User: The target is a PepSY domain-containing protein from Microbulbifer, possibly just one domain of it.

Target sequence: MKPINKLILATIAATAIHPAIADEKPPPGAMALSTVLTKLEQQGFTPIVEVDLDKGRWKVEAYKGDQKHELEVDPNSAEILSDKPDS

Starting minibinder, 94 residues: SLYILKVKILLEELKNAPPKILFQVLLNITRTLKKMPKKDRKSVFSEIRKILQEKRDNAKDGKEKRVIKRVLKVFDWYKYELEKEEDFDFEEQQ

Where is the site?

Advisor: It spans the target's helical stretch from Leu33 to Glu41, the strand from Val49 to Leu53, Trp58 and nearby loops. The binder meets it with helices 2 and 4. All structures and outcomes here come from computational prediction, with nothing measured at the bench. Each mutant is compared with the parent sequence, meaning the best design up to that point.

User: Binder Leu27, in helix 2, rests against target Ser34 and Leu37. What does L27A do?

Advisor: Predicted binding is reduced, and the model cannot place the mutant reliably. Alanine is probably too small to fill the space against target Leu37.

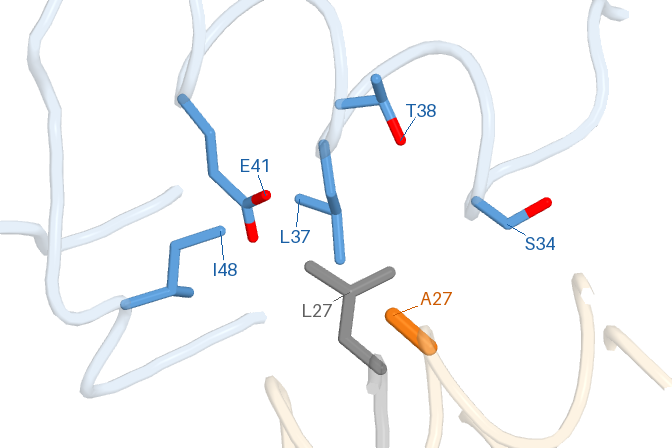
L27A near target Ser34, Leu37 and Ile48, with the old side chain gray, the new one orange and target residues blue. Each close-up shows one of several predicted models, with close polar atoms joined by dashes; the discussion ignores those that don't recur across predictions.

User: Lys20, in the same helix, only grazes target Ile48 and Val49. How about K20L?

Advisor: Predicted binding is essentially unchanged. Leucine settles against target Val49, but that contact apparently adds little, so the parent sequence stays.

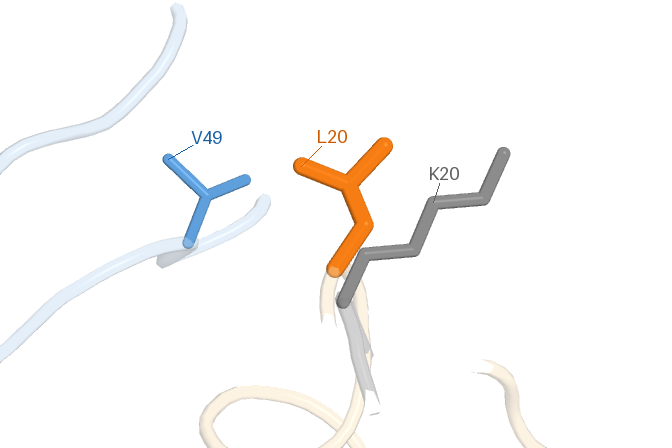
K20L beside target Val49.

User: What about K8R with E81D? Lys8, in helix 1, has no lasting target contact. Glu81, in helix 4, touches target Ala32 and Leu33 and hydrogen-bonds to the Leu33 backbone.

Advisor: The mutant comes out about level and is not kept. Arg8 makes no lasting contact either, while Asp81 retains only target Ala32. Losing the backbone bond seems to cost little here.

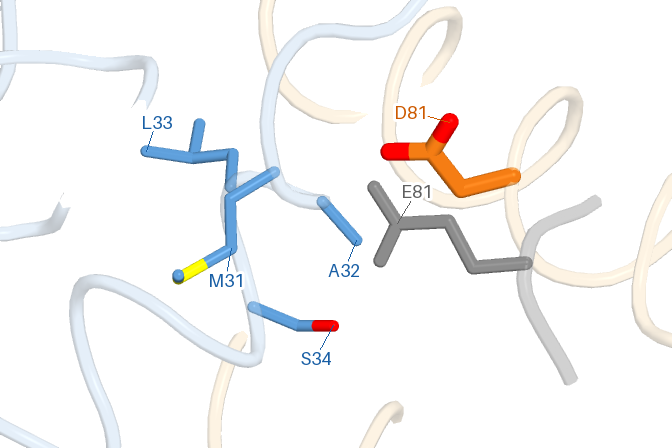
E81D near target Ala32, Leu33 and Ser34.

User: Helix 2's Arg31 hydrogen-bonds to target Thr38 and forms a salt bridge with Glu41. Suppose R31K is combined with L27K, at the leucine against target Ser34 and Leu37?

Advisor: This mutant underperforms in silico, with no dependable binding mode. A charge in place of the packed leucine is a plausible cause, though the two substitutions are not separated.

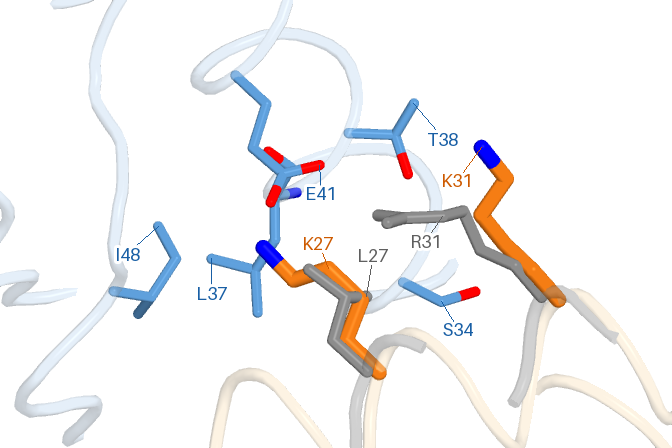
L27K and R31K laid onto the earlier design's pose, near target Leu37, Thr38 and Glu41.

User: Helix 4's Trp77 lies against target Glu24, Pro26, Leu33, Leu53 and Trp58, and bonds to the Glu24 backbone. What if W77H accompanies E81F, at the target's Ala32 and Leu33?

Advisor: The pair comes out behind in the prediction, and its placement is uncertain. Histidine may cover the hydrophobic patch poorly, or phenylalanine may suit the Leu33 backbone badly, having no side-chain group to accept a hydrogen bond.

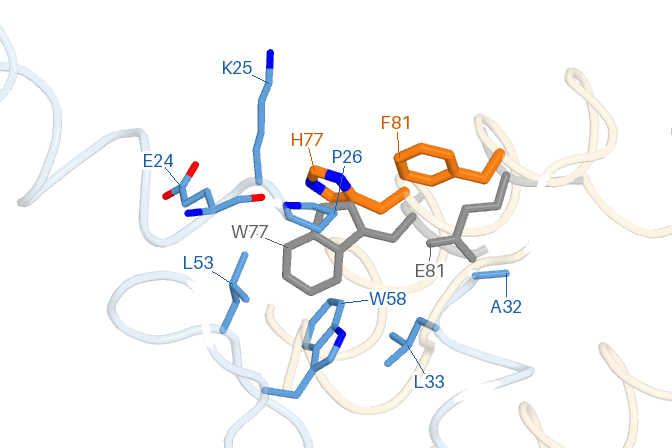
W77H and E81F laid onto the earlier design's pose, near target Ala32, Leu33, Leu53 and Trp58.

User: Gln24, in helix 2, touches target Pro47 and hydrogen-bonds to Glu41 and the Ile48 backbone. How does Q24K fare with L27K, at the Ser34 and Leu37 contact?

Advisor: Predicted binding is reduced, and no convincing complex forms. Lysine cannot both donate and accept hydrogen bonds as glutamine does, but losing binder Leu27 could explain the result by itself.

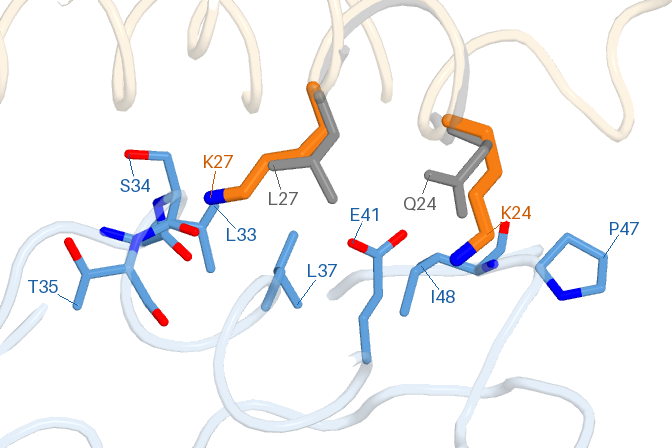
Q24K and L27K laid onto the earlier design's pose, near target Leu37, Glu41, Pro47 and Ile48.

User: Neither binder Arg49, in helix 3, nor Val67, in helix 4, consistently touches the target. What happens with R49K and V67T?

Advisor: The mutant outperforms in silico and becomes the parent sequence. Neither new residue makes a lasting contact, although binder Lys34 gains a hydrogen bond to target Thr35. Any effect is probably indirect and cannot be assigned to either substitution.

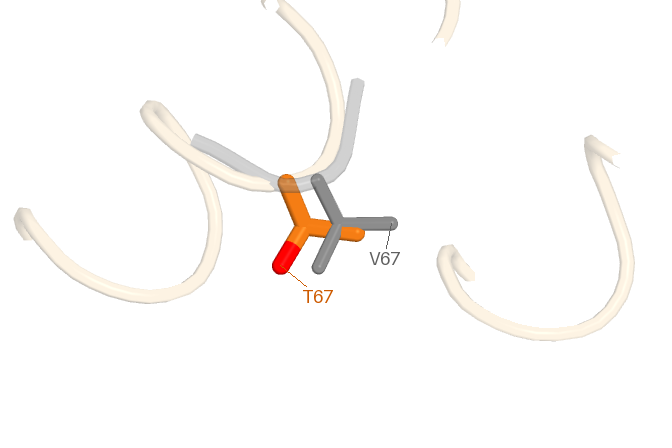
V67T, with no target residue close enough to draw.

User: Glu81 now touches target Ala32 and bonds to the Leu33 backbone, while Lys84, also in helix 4, skims Pro28 and Gly29. What about E81D with K84E?

Advisor: Predicted binding is reduced, with no well-defined pose. The charge reversal may be unwelcome near an acidic stretch of the target, but the pairing leaves that uncertain.

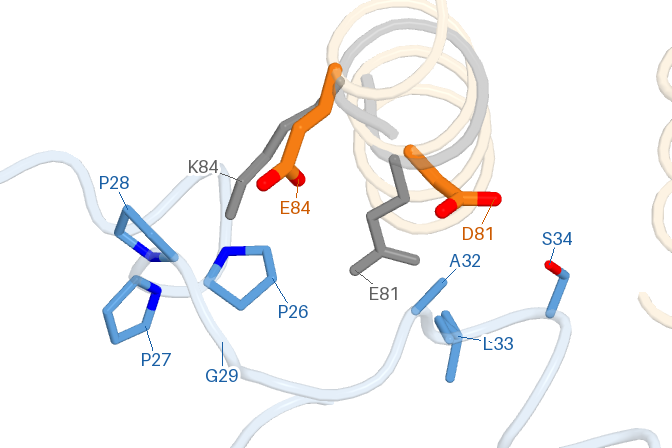
E81D and K84E near target Pro28, Gly29, Ala32 and Leu33.

User: And R31D, replacing the arginine that pairs with target Glu41?

Advisor: It comes out far behind in the prediction, and the model finds no trustworthy placement. Aspartate puts a negative charge near target Glu41, likely turning attraction into repulsion.

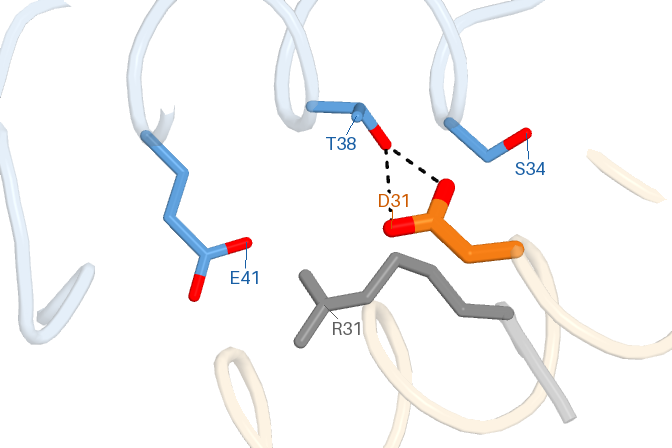
R31D near target Ser34, Thr38 and Glu41.

User: Back at Lys20, with its glancing contact to target Ile48 and Val49, what does K20H do?

Advisor: Predicted binding is improved, and His20 is carried forward. It rests on target Val49. Binder Trp77 trades target Leu53 and Trp58 for Lys25, and binder Lys34 loses its bond to Thr35. Leucine also reached Val49 without a benefit, so that contact alone does not explain the gain.

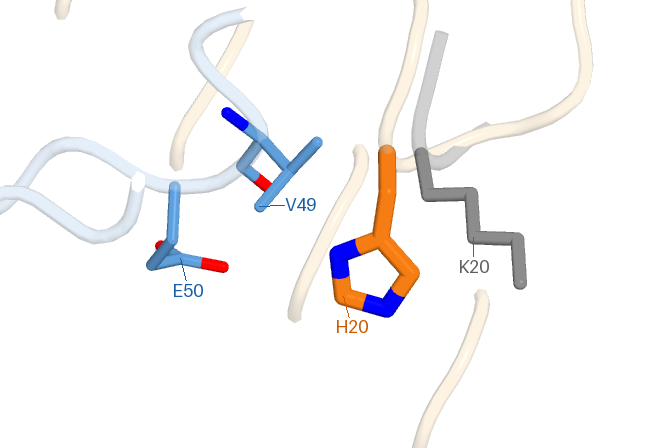
K20H beside target Val49 and Glu50.

User: Phe23, in helix 2, covers target Ile48 through Val51. Tyr78, in helix 4, sits against target Leu33 and Ser34. How do F23N and Y78H do together?

Advisor: They come out ahead in the prediction, and both join the parent sequence. Asn23 touches target Ile48 and hydrogen-bonds to the Val49 backbone, while His78 keeps the tyrosine's partners. Other contacts shift: binder Gln24 gains a bond to target Thr46, and His20 leaves Val49. An amide may suit the strand's exposed backbone, but neither substitution is tested alone.

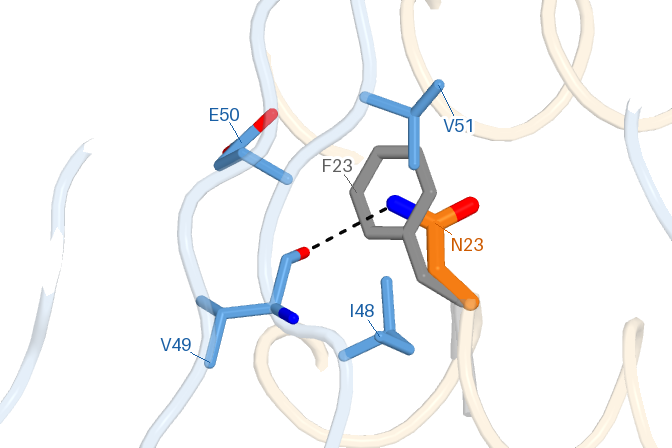
F23N along target Ile48, Val49, Glu50 and Val51.

User: Leu27 now touches target Ser34, Leu37 and Glu41. What about L27I?

Advisor: The mutant underperforms in silico by a wide margin. Ile27 contacts target Leu37 and Ile48, and binder Gln24 loses its backbone-to-backbone bond with Ile48. Isoleucine branches closer to the main chain and may shift the helix, suggesting that shape matters here as well as hydrophobicity.

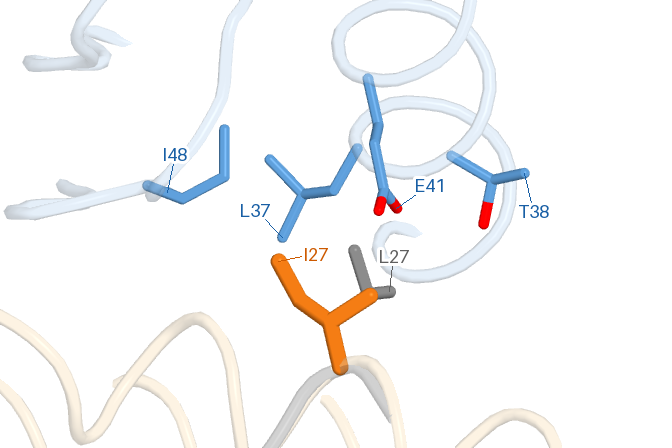
L27I near target Leu37, Glu41 and Ile48, with the old binder laid onto the new pose.

User: In helix 4, His78 lies against target Leu33 and Ser34, and Tyr80 against Lys25. What comes of H78S with Y80N?

Advisor: Predicted binding is reduced. Ser78 hardly reaches target Leu33, and Asn80 has no lasting contact. Binder Lys73 gains a salt bridge to target Glu24 and Glu81 regains the Leu33 backbone bond, but these apparently cannot make up for the missing rings.

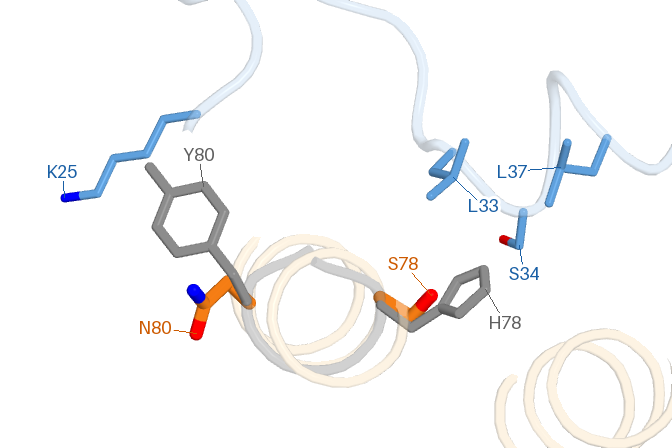
H78S and Y80N near target Lys25, Leu33 and Ser34.

User: In the parent sequence, Glu81 touches only target Ala32. What does E81D do alone?

Advisor: It outperforms in silico and is kept. Asp81 holds onto target Ala32 and adds a hydrogen bond to the Leu33 backbone. The shorter side chain may position its carboxylate better in this setting. The earlier Asp81 mutants had other parents and accompanying substitutions, so the benefit may depend on context.

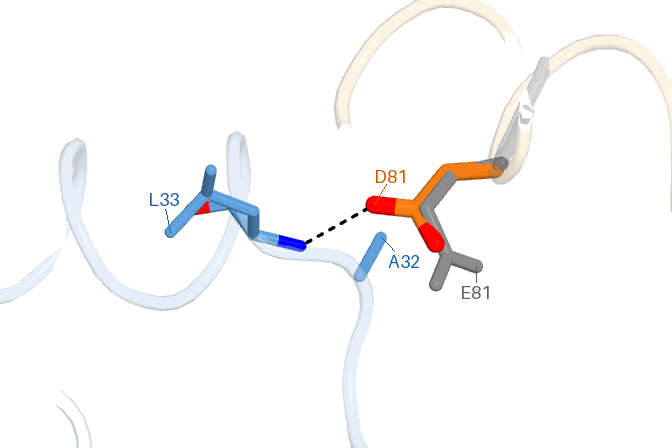
E81D beside target Ala32 and Leu33, with the old binder laid onto the new pose.

User: Asp87, in helix 4, and Glu92, in a loop, have no consistent target contact. What about D87A and E92L?

Advisor: Predicted binding is about the same, so neither is adopted. Binder Leu27 picks up target Glu41, but the new residues remain off the interface, which probably explains the indifference.

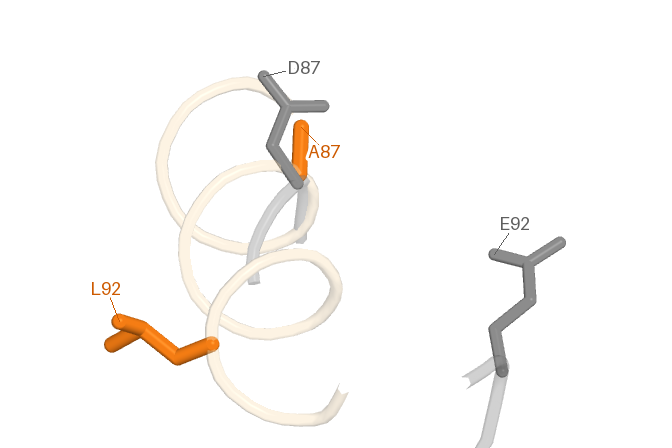
D87A and E92L, with the old binder laid onto the new pose and no target residue close enough to draw.

User: Asn23 bonds to the target's Val49 backbone. Trp77 bonds to its Glu24 backbone and touches Leu33, Asp52, Leu53 and Trp58. How do N23F and W77I fare?

Advisor: They finish roughly even with the parent sequence, which stays. Phe23 again covers target Ile48 through Val51, and binder His20 takes over the Val49 backbone bond. Ile77 meets target Pro26, Leu33 and Trp58 without bonding to Glu24. A smaller hydrophobic residue seems workable there, though gains and losses could be cancelling.

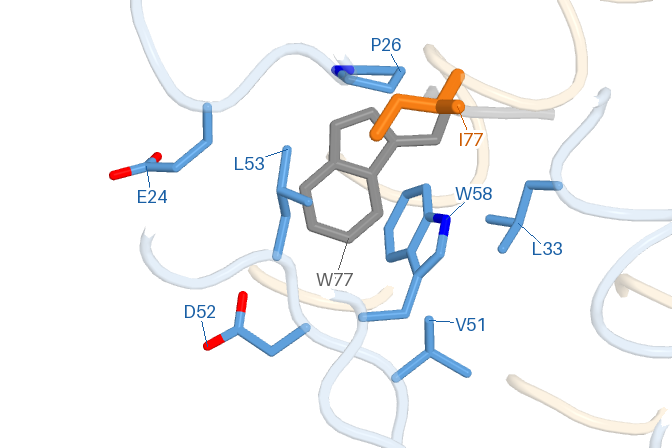
W77I near target Pro26, Leu33, Leu53 and Trp58.

User: Arg70, in helix 4, lies against target Glu50 and forms a salt bridge with it. And R70K?

Advisor: Predicted binding is effectively unchanged, and arginine stays. Lysine preserves the salt bridge, suggesting that either positive side chain serves.

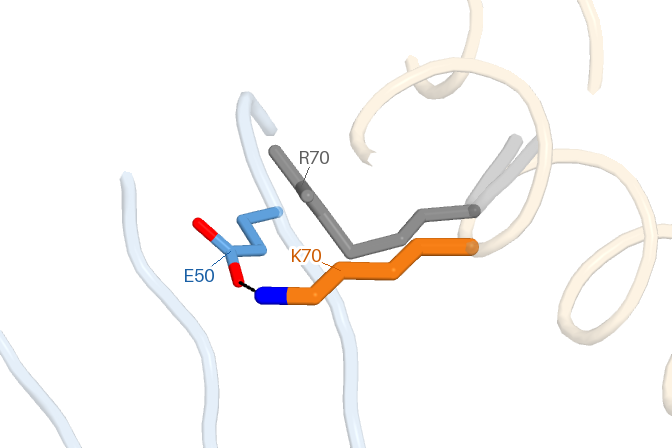
R70K beside target Glu50.

User: Arg31 currently bonds to target Thr38 and pairs with Glu41. What does R31Q do?

Advisor: It comes out level in the prediction and is not carried forward. Glutamine hydrogen-bonds to both target residues, so the positive charge appears dispensable.

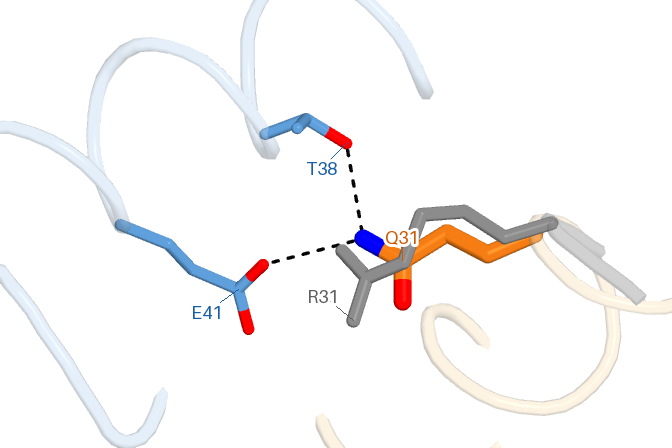
R31Q beside target Thr38 and Glu41.

User: What about R31T, at that same contact with target Thr38 and Glu41?

Advisor: Predicted binding is again about unchanged, and the parent sequence stands. Threonine merely brushes target Thr38, and binder Thr30 loses contact with target Ser34. Even the hydrogen bonds at position 31 seem optional, which points to repulsion as aspartate's likely problem.

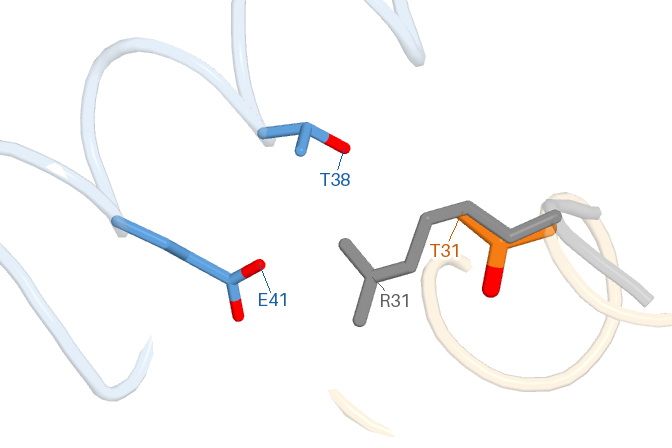
R31T near target Thr38 and Glu41.

User: Which design is best overall?

Advisor: The one carrying K20H, F23N, R49K, V67T, Y78H and E81D. It comes out far ahead of the starting design in the prediction, with a confidently modelled interface.

Final sequence: SLYILKVKILLEELKNAPPHILNQVLLNITRTLKKMPKKDRKSVFSEIKKILQEKRDNAKDGKEKRTIKRVLKVFDWHKYDLEKEEDFDFEEQQ

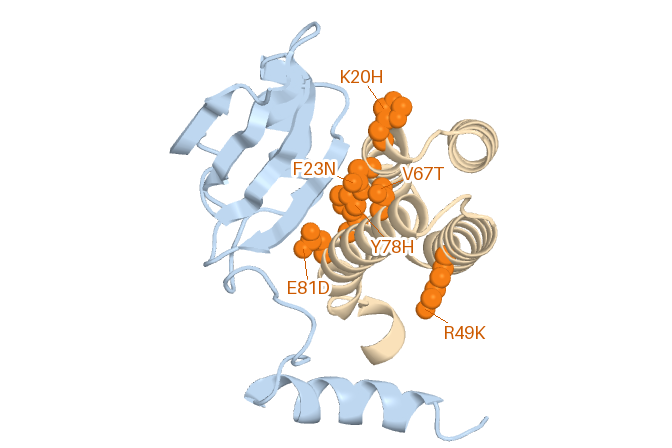
The final complex, with the target pale blue, the binder pale orange and side chains that differ from the start as orange spheres.

User: What does this target want from a binder?

Advisor: On helix 2, the predictions favor leucine at 27, against target Ser34 and Leu37. Gln24 bonds to target Glu41 and the Ile48 backbone, though it is never changed alone. Position 23 can meet the target's strand with asparagine or phenylalanine, histidine is preferred at 20, and arginine, glutamine or threonine all serve at 31.

On helix 4, they favor a hydrophobic residue at 77 against target Leu33 and Trp58, rings at 78 and 80, and aspartate at 81 by the Leu33 backbone. The evidence for 77, 78 and 80 comes only from paired substitutions. Arginine and lysine both work at 70, opposite target Glu50.

The predictions argue most strongly against isoleucine at 27 and aspartate at 31, facing target Glu41. They also disfavor alanine at 27 and, less certainly, lysine at 27, a charge reversal at 84, and small polar residues at 78 and 80 together.